Q: The target is a HAD hydrolase-like protein from Bacillales: MMKNYEYILFDLDGTLSDPKIGITKSVQYALKRMGITENNLDYLESFIGPPLQQSFLEFYSFDEPQIQTAITHYRERFIDKGMYENTLYEHIPSLLQELSDNGHTLVIATSKPTVFAEEILKYFNIHHHFDLIVGSNLDGTSTSKTEIIQHILHHYSDQPKGSFIMIGDRKHDIIA

The starting binder is this nanobody, numbered sequentially along its chain: EVQLVESGGGLVQAGGSLRLSCVASGISISGNVMAWYRQPPGNERDWVATIIKTYGFYADSVKGRFTVSRDNAKNTLYLQMNSLEPEDTATYYCWDRENEIWGQGTLVTVSS

Backbone model:
């Protein structure tokens, strides 16, 4: 009962899947390449959700060149291993199927780059449930949730905003 | 039989170039995540490059020197290696993520 909403927008990380191992280990790798040792992966869980640029700035006070270098290192491990160190929540496939069967249009809205989000959804074999997958650009632009949601609303410009609901746009994940 | 076969390795002087090929048979690589790895003598396999759709991603050590690409009509993955250095010496392996198969490897030796 996604109520009366025709369009249901899902965040990916922490909403459909648990990316903790892949993200925290890829951040740990990037920090090590930047000369920072962090052995406690639990401390790196704050990187799950926000754009990488924002987190490196906020938690480590990196300047812009350091942020770009850290993202490069992060992606080295993320593409090699981290993307697939990810666990789909057990109830998600049945939930998505039920929502599709009830006539809802399902959409991904994530701060993760679109190309990575698409690959992760394909890896989990749930990509076919989604009419549209919207993430950020690889160059780090369009990372805010507001920009991503506005892109989605523009794509479905014929539809009133009241037809849309976002799940997982806050720390309080509705899927939990 | 499904297989990936690498070729194009060999001996090259530092600063030189090579192009590796990985021909797939029994599967289509179109749309698959494909990657190149390398195993330096006496070491573990290291990630080199990955292609997702049309986007290439590279390890820091090869960025700007190596280019991954594919030709769907020939069912072939490529690695163009420019400005080769002695530390690029390794056996290079092709990998298909979706089918989880490796090629046999092709040896690249870069001399000083």
């Amino acid at each position: 009962m996604m109520k009366n909403y025709e369009y249901i927008l899902f965040d990916l990380d922490g909403t459909l899947s648990d990316p903790k191992i892949g993200i925290t280990k890829s951040v740990q790798y990037a920090l090590k390449r930047m000369g920072i040792t962090e052995n406690n992966l639990d401390y790196l869980e704050s990187f799950i959700g926000p754009p990488l640029q924002q987190s490196f700035l906020e938690f480590y006070s990196f300047d812009e060149p350091q942020i770009q270098t850290a993202i490069t290192h992060y992606r080295e491990r993320f593409i090699d291993k981290g993307m697939y160190e990810n666990t789909l929540y057990e109830h998600i496939p049945s939930l998505l199927q039920e929502l599709s069967d009830n006539g809802h249009t399902l959409v991904i809205a994530t701060s993760k780059p679109t190309v990575f989000a698409e690959e992760i959804l394909k890896y989990f074999n749930i990509h076919h449930h989604f009419d549209l997958i919207v993430g950020s650009n690889l160059d780090g632009t369009s990372t805010s949730k507001t920009e991503i949601i506005q892109h989605i609303l523009h794509h479905y410009s014929d539809q009133p905003k009241g037809s849309f609901i976002m799940i997982g746009d806050r720390k309080h994940d509705i899927i939990a | 039989e499904v297989q990936l076969v690498e070729s194009g390795g060999g001996l090259v002087q530092a600063g030189g170039s090579l192009r590796l090929s990985c021909v797939a048979s029994g599967i289509s690589i179109s749309g698959n995540v494909m990657a190149w790895y390398r195993q330096p003598p006496g070491n573990e396999r290291d990630w080199v490059a990955t292609i997702i759709k049309t986007y290439g991603f590279y390890a820091d050590s090869v960025k700007g020197r190596f280019t991954v690409s594919r030709d769907n009509a020939k069912n072939t993955l490529y690695l163009q290696m420019n400005s080769l250095e002695p530390e690029d010496t390794a056996t290079y392996y092709c990998w298909d993520r979706e089918n989880e198969i490796w090629g046999q490897g092709t040896l690249v030796t870069v001399s000083s």

A: All the structures and binding effects discussed here are inferred by computation, not observed in experiments.

Q: What's the binding outcome of N32Q with K53S in the binder?

A: A predicted reduction. N32 in CDR1 has no steady partner, but K53 in CDR2 forms a salt bridge with the target's E118, which a short, neutral serine cannot replace. That loss is a plausible cause, though the mutations come together and the variant has no reliable modelled pose. The starting design remains the baseline.

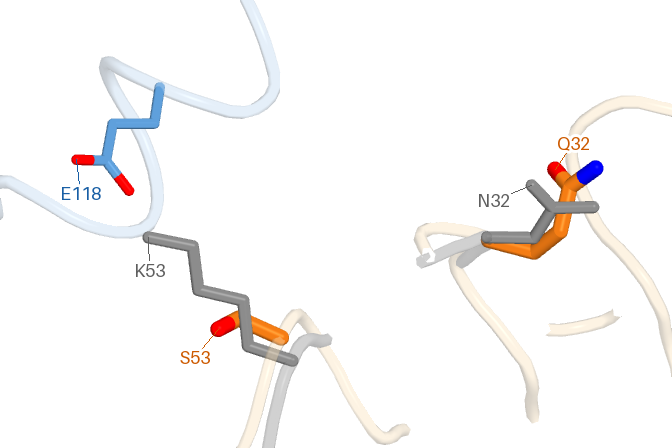
K53S and N32Q near the target's E118, with old side chains gray, new ones orange and target residues blue. Throughout, dashed lines are the polar contacts of just the one model drawn; the discussion ignores those that don't recur across predictions.

Q: Is it true that Y55K with R97E would leave binding unaffected?

A: No, predicted binding drops, and neither is kept. Y55 in CDR2 rests against the target's V115 and L138, while R97 in CDR3 hydrogen-bonds to the backbone of the target's D80 and lies against its Y84. The new pose is uncertain, but lysine may suit the hydrophobic patch poorly, and glutamate cannot donate that hydrogen bond.

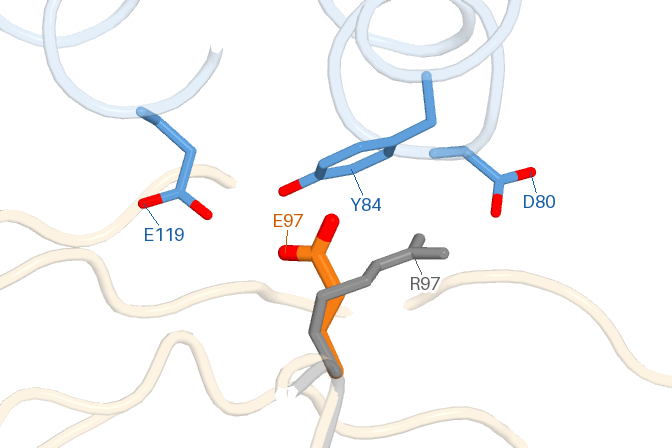
R97E, overlaid on the baseline pose, with the target's D80, Y84 and E119.

Q: How would binding shift if the binder took on I52N?

A: It is predicted to weaken, so isoleucine stays. I52 in CDR2 sits against the target's V115 and F116. The variant cannot be placed with confidence, but the likely problem is a polar amide facing nonpolar side chains that offer it no hydrogen bonds.

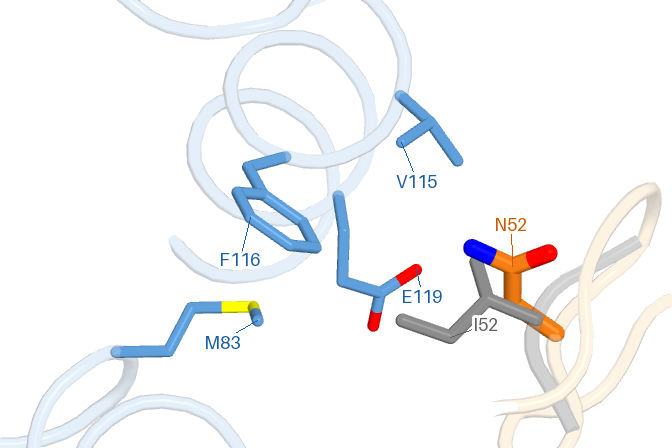
I52N, overlaid on the baseline pose, with the target's M83, V115, F116 and E119.

Q: If I52V and F57W went in, would the complex be more or less stable?

A: Less stable, by prediction, and both are dropped. F57 in CDR2 touches the target's I79, F116 and L138, sharing F116 with the binder's I52. Valine might leave a gap, or tryptophan might crowd the patch; no dependable pose emerges to say which. Staying hydrophobic is apparently not enough.

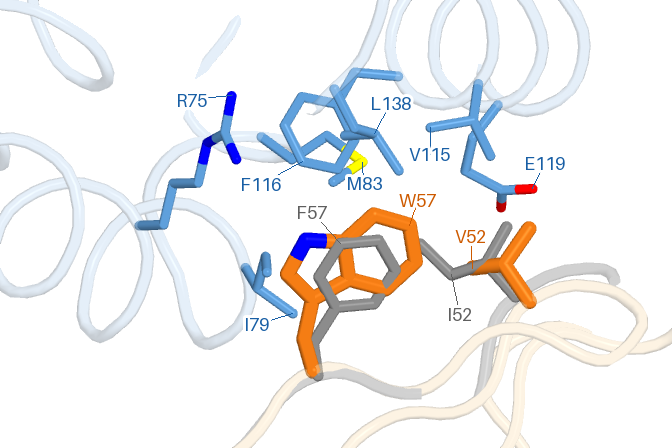
F57W and I52V, overlaid on the baseline pose, with target residues including I79, V115, F116 and L138.

Q: Does G31D with E98M give better affinity than the baseline has?

A: Yes, better predicted affinity, and this becomes the baseline. Position 31 in CDR1 keeps its backbone hydrogen bond to the target's K122. In CDR3, E98 has a salt bridge with that lysine but sits close to the target's negative E119; methionine trades both for packing against K122. Elsewhere, the binder's D60 loses its hydrogen bond to the target's H73. Relieving repulsion could help, as could aspartate's charge near K122, but neither mutation can be credited alone.

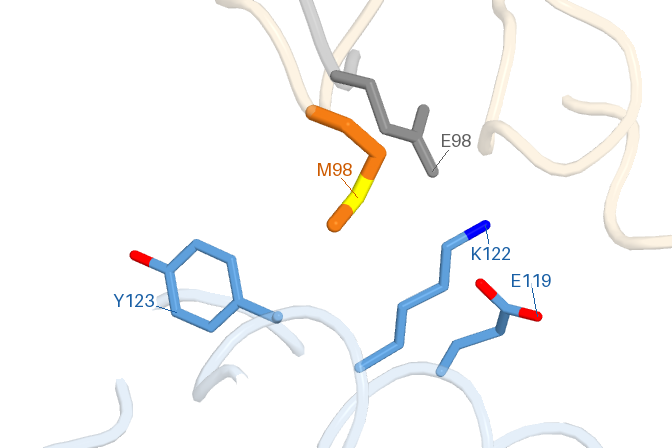
E98M with the target's E119, K122 and Y123.

Q: After V33M, how well does this binder bind?

A: About as well as before, the prediction says, so valine stays. V33 in CDR1 leans on the target's E119, and methionine also reaches its M83 and Y84. However, the binder's D31 loses its backbone hydrogen bond to the target's K122, which may cancel the extra packing.

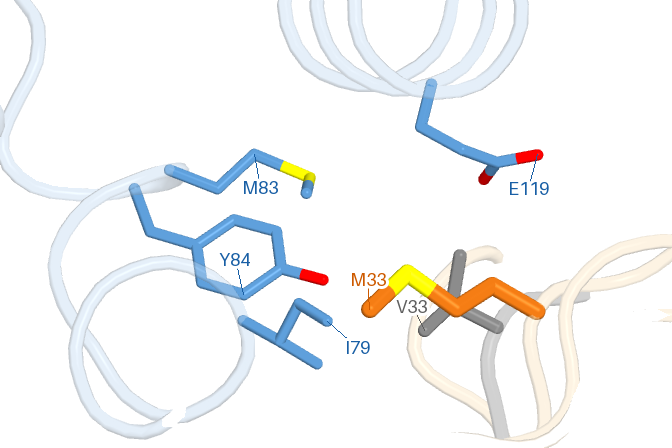
V33M with the target's I79, M83, Y84 and E119.

Q: What's the binding outcome of R97W?

A: A large predicted reduction, so arginine stays. In this baseline, R97 lies against the target's Y84. Tryptophan could in principle stack on a tyrosine, but no convincing pose results. Its rigid, uncharged ring may be a poor substitute for a flexible, positive side chain near the target's D80.

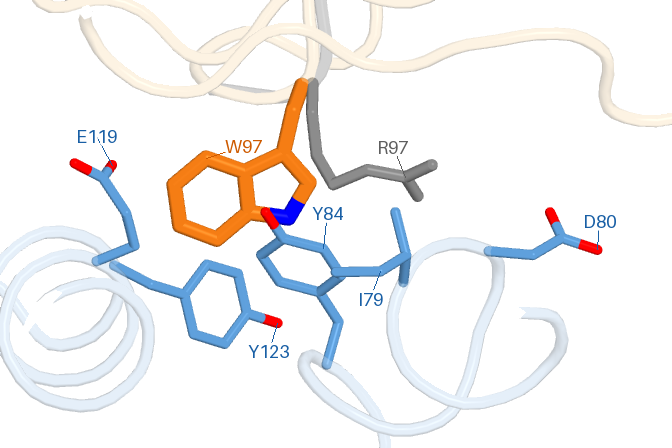
R97W, overlaid on the baseline pose, with target residues including D80 and Y84.

Q: Is it true that E100R would leave binding unaffected?

A: No, predicted binding rises, and the mutation joins the baseline. Neither residue at this CDR3 position touches the target steadily, so contacts don't explain the gain. A more positive binder might suit this acid-rich surface at long range, but that is conjecture.

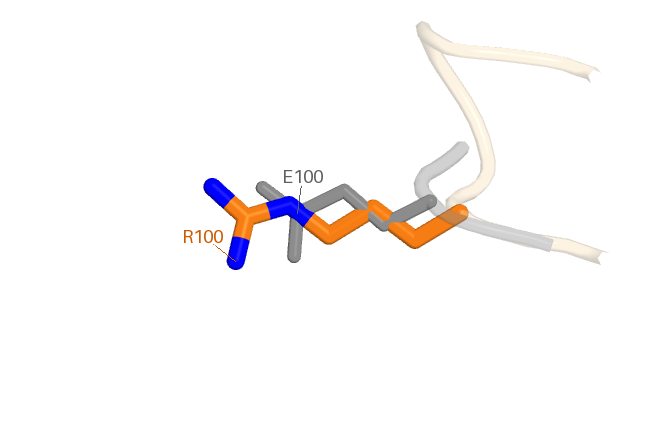
E100R, with no target residue near enough to be drawn.

Q: How would binding shift with F57Q and Y58Q?

A: It is expected to weaken sharply, and the baseline stands. In CDR2, Y58 only grazes the target's E76, whereas F57 covers its I79, F116 and L138. Putting a polar amide on that hydrophobic patch seems the likelier culprit, though the mutations are paired and the variant's placement is unresolved.

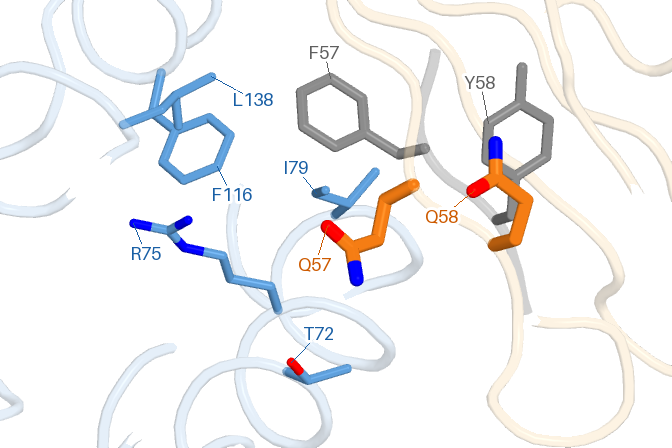
F57Q and Y58Q with target residues including I79, F116 and L138.

Q: If R97M went in, would the complex be more or less stable?

A: Much less stable, by prediction, so it is set aside. Here R97 both touches the target's Y84 and hydrogen-bonds to its D80 backbone. Methionine is long and flexible too, yet yields no trustworthy pose. Together with R97E and R97W, this suggests that arginine's positive, hydrogen-bonding tip matters.

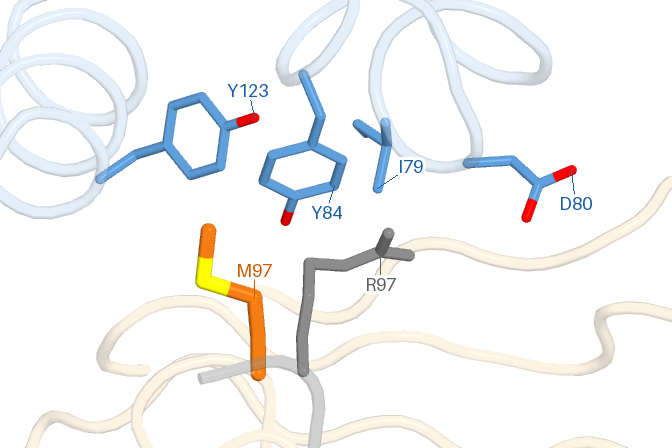
R97M with the target's I79, D80, Y84 and Y123.

Q: Does V33I with Y55F give better affinity than the baseline has?

A: No, far poorer predicted affinity, and neither is kept. V33 meets the target's E119, and Y55 its V115 and L138. Adding a methyl group to one and removing a hydroxyl from the other looks conservative, yet the model finds no settled arrangement. The old contacts don't explain so large a drop.

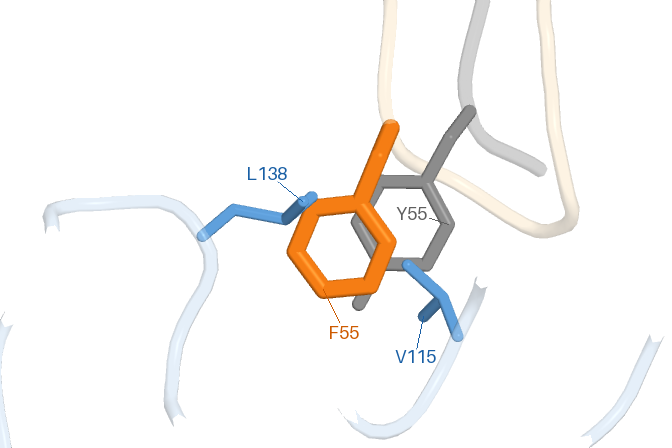
Y55F with the target's V115 and L138.

Q: After N32W and K53W, how well does this binder bind?

A: Far less well, according to the prediction, so the baseline holds. N32 has no lasting contact to lose, but replacing K53 again removes the salt bridge to the target's E118. The bulky rings might also disturb the loops; with the pose in doubt, these causes cannot be separated.

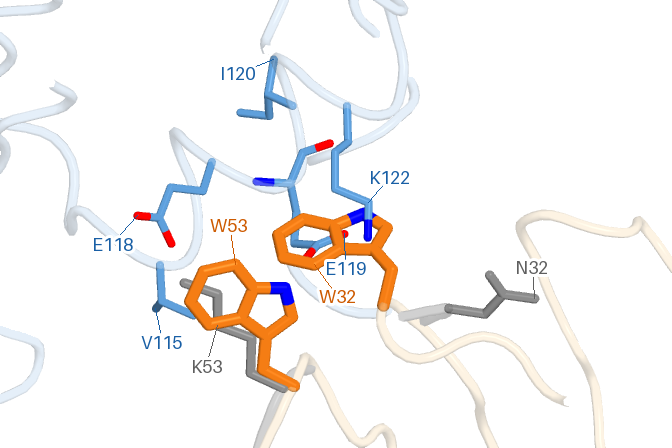
K53W and N32W, overlaid on the baseline pose, with target residues including E118, E119 and K122.

Q: What's the binding outcome of V33S?

A: A predicted improvement, and it is carried forward. Valine merely touches the target's E119, while serine hydrogen-bonds to it. Since methionine's wider reach brings no gain, this position seems to benefit more from a small polar partner for the carboxylate than from added bulk.

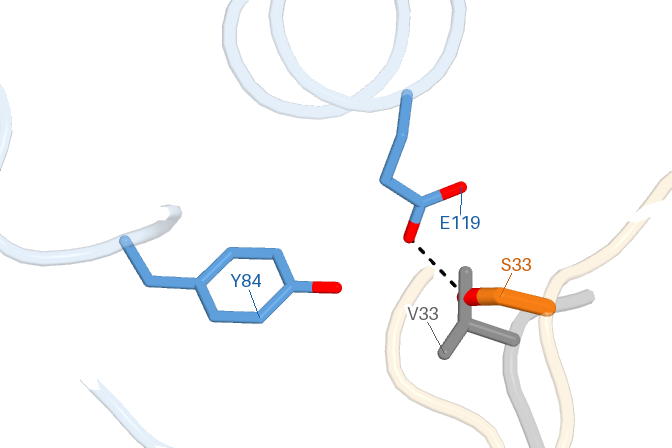
V33S with the target's Y84 and E119.

Q: Is it true that M98D would leave binding unaffected?

A: Yes, essentially unaffected in the prediction, and methionine stays. Aspartate replaces packing against the target's K122 with a salt bridge, but brings a negative charge near its E119, and the binder's R97 loses its hydrogen bond to the target's D80 backbone. These effects may balance, which cautions against crediting the earlier gain solely to removing E98's charge.

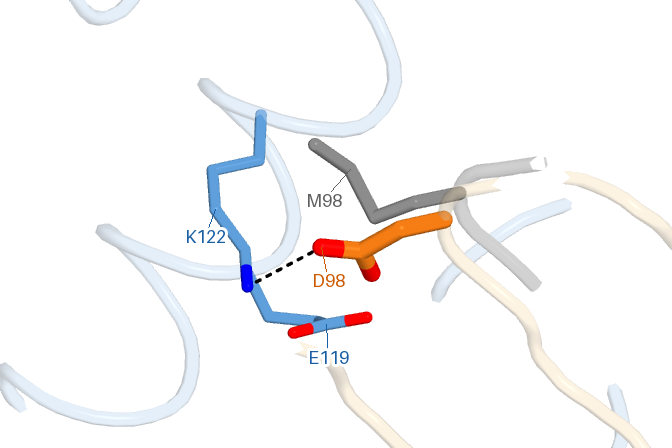
M98D with the target's E119 and K122.

Q: How would binding shift with I52M and T54N?

A: It is predicted to strengthen, and both are kept. M52 retains isoleucine's contacts with the target's V115 and F116 and extends to its M83 and E119. Position 54 in CDR2 has no steady contact either way, and the binder's D60 regains its hydrogen bond to the target's H73. A longer, flexible side chain filling the patch is a reasonable explanation, though T54N may contribute.

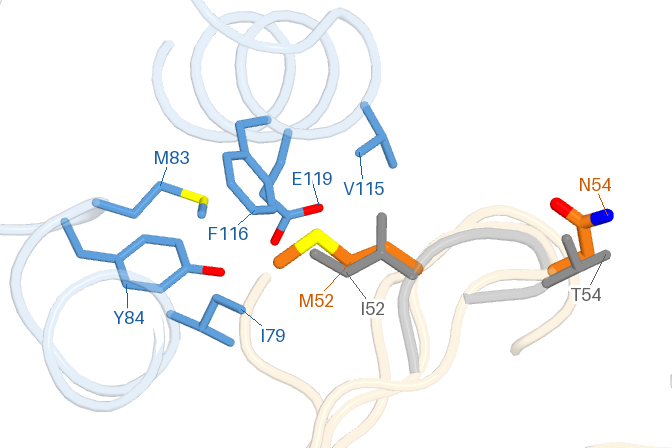
I52M and T54N with target residues including M83, V115, F116 and E119.

Q: Which design comes out best overall?

A: This last variant, carrying G31D, V33S, I52M, T54N, E98M and E100R. It has a confidently modelled interface and is predicted to bind far better than the start: EVQLVESGGGLVQAGGSLRLSCVASGISISDNSMAWYRQPPGNERDWVATIMKNYGFYADSVKGRFTVSRDNAKNTLYLQMNSLEPEDTATYYCWDRMNRIWGQGTLVTVSS

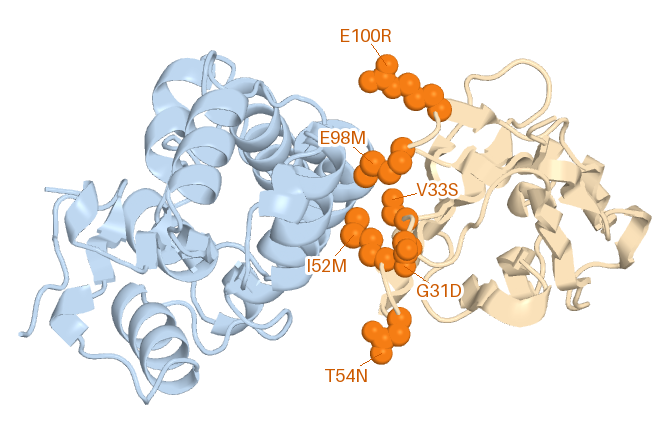
The final complex, with the target pale blue, the binder pale orange and side chains that differ from the start as orange spheres.

Q: What does this target want from a binder?

A: The predictions favor hydrophobic cover for the target's I79, M83, V115, F116 and L138, supplied by the binder's M52, Y55 and F57. Around that patch they favor matched polar partners: the binder's S33 for the target's E119, K53 for E118, R97 for the D80 backbone, and the backbone of D31 for K122. Binder position 98 accepts methionine or aspartate, and arginine is preferred to glutamate at 100 despite making no steady contact.

The binder's Y37, W47, T50 and D60 also contribute, engaging the target's R33, H73, E76, I79 and D80 between them, but no variant tests those positions.

The predictions argue against replacing the binder's R97 or putting asparagine at 52. Less certainly, because the mutations come in pairs, they disfavor losing K53 or altering Y55 or F57, even to another aromatic residue.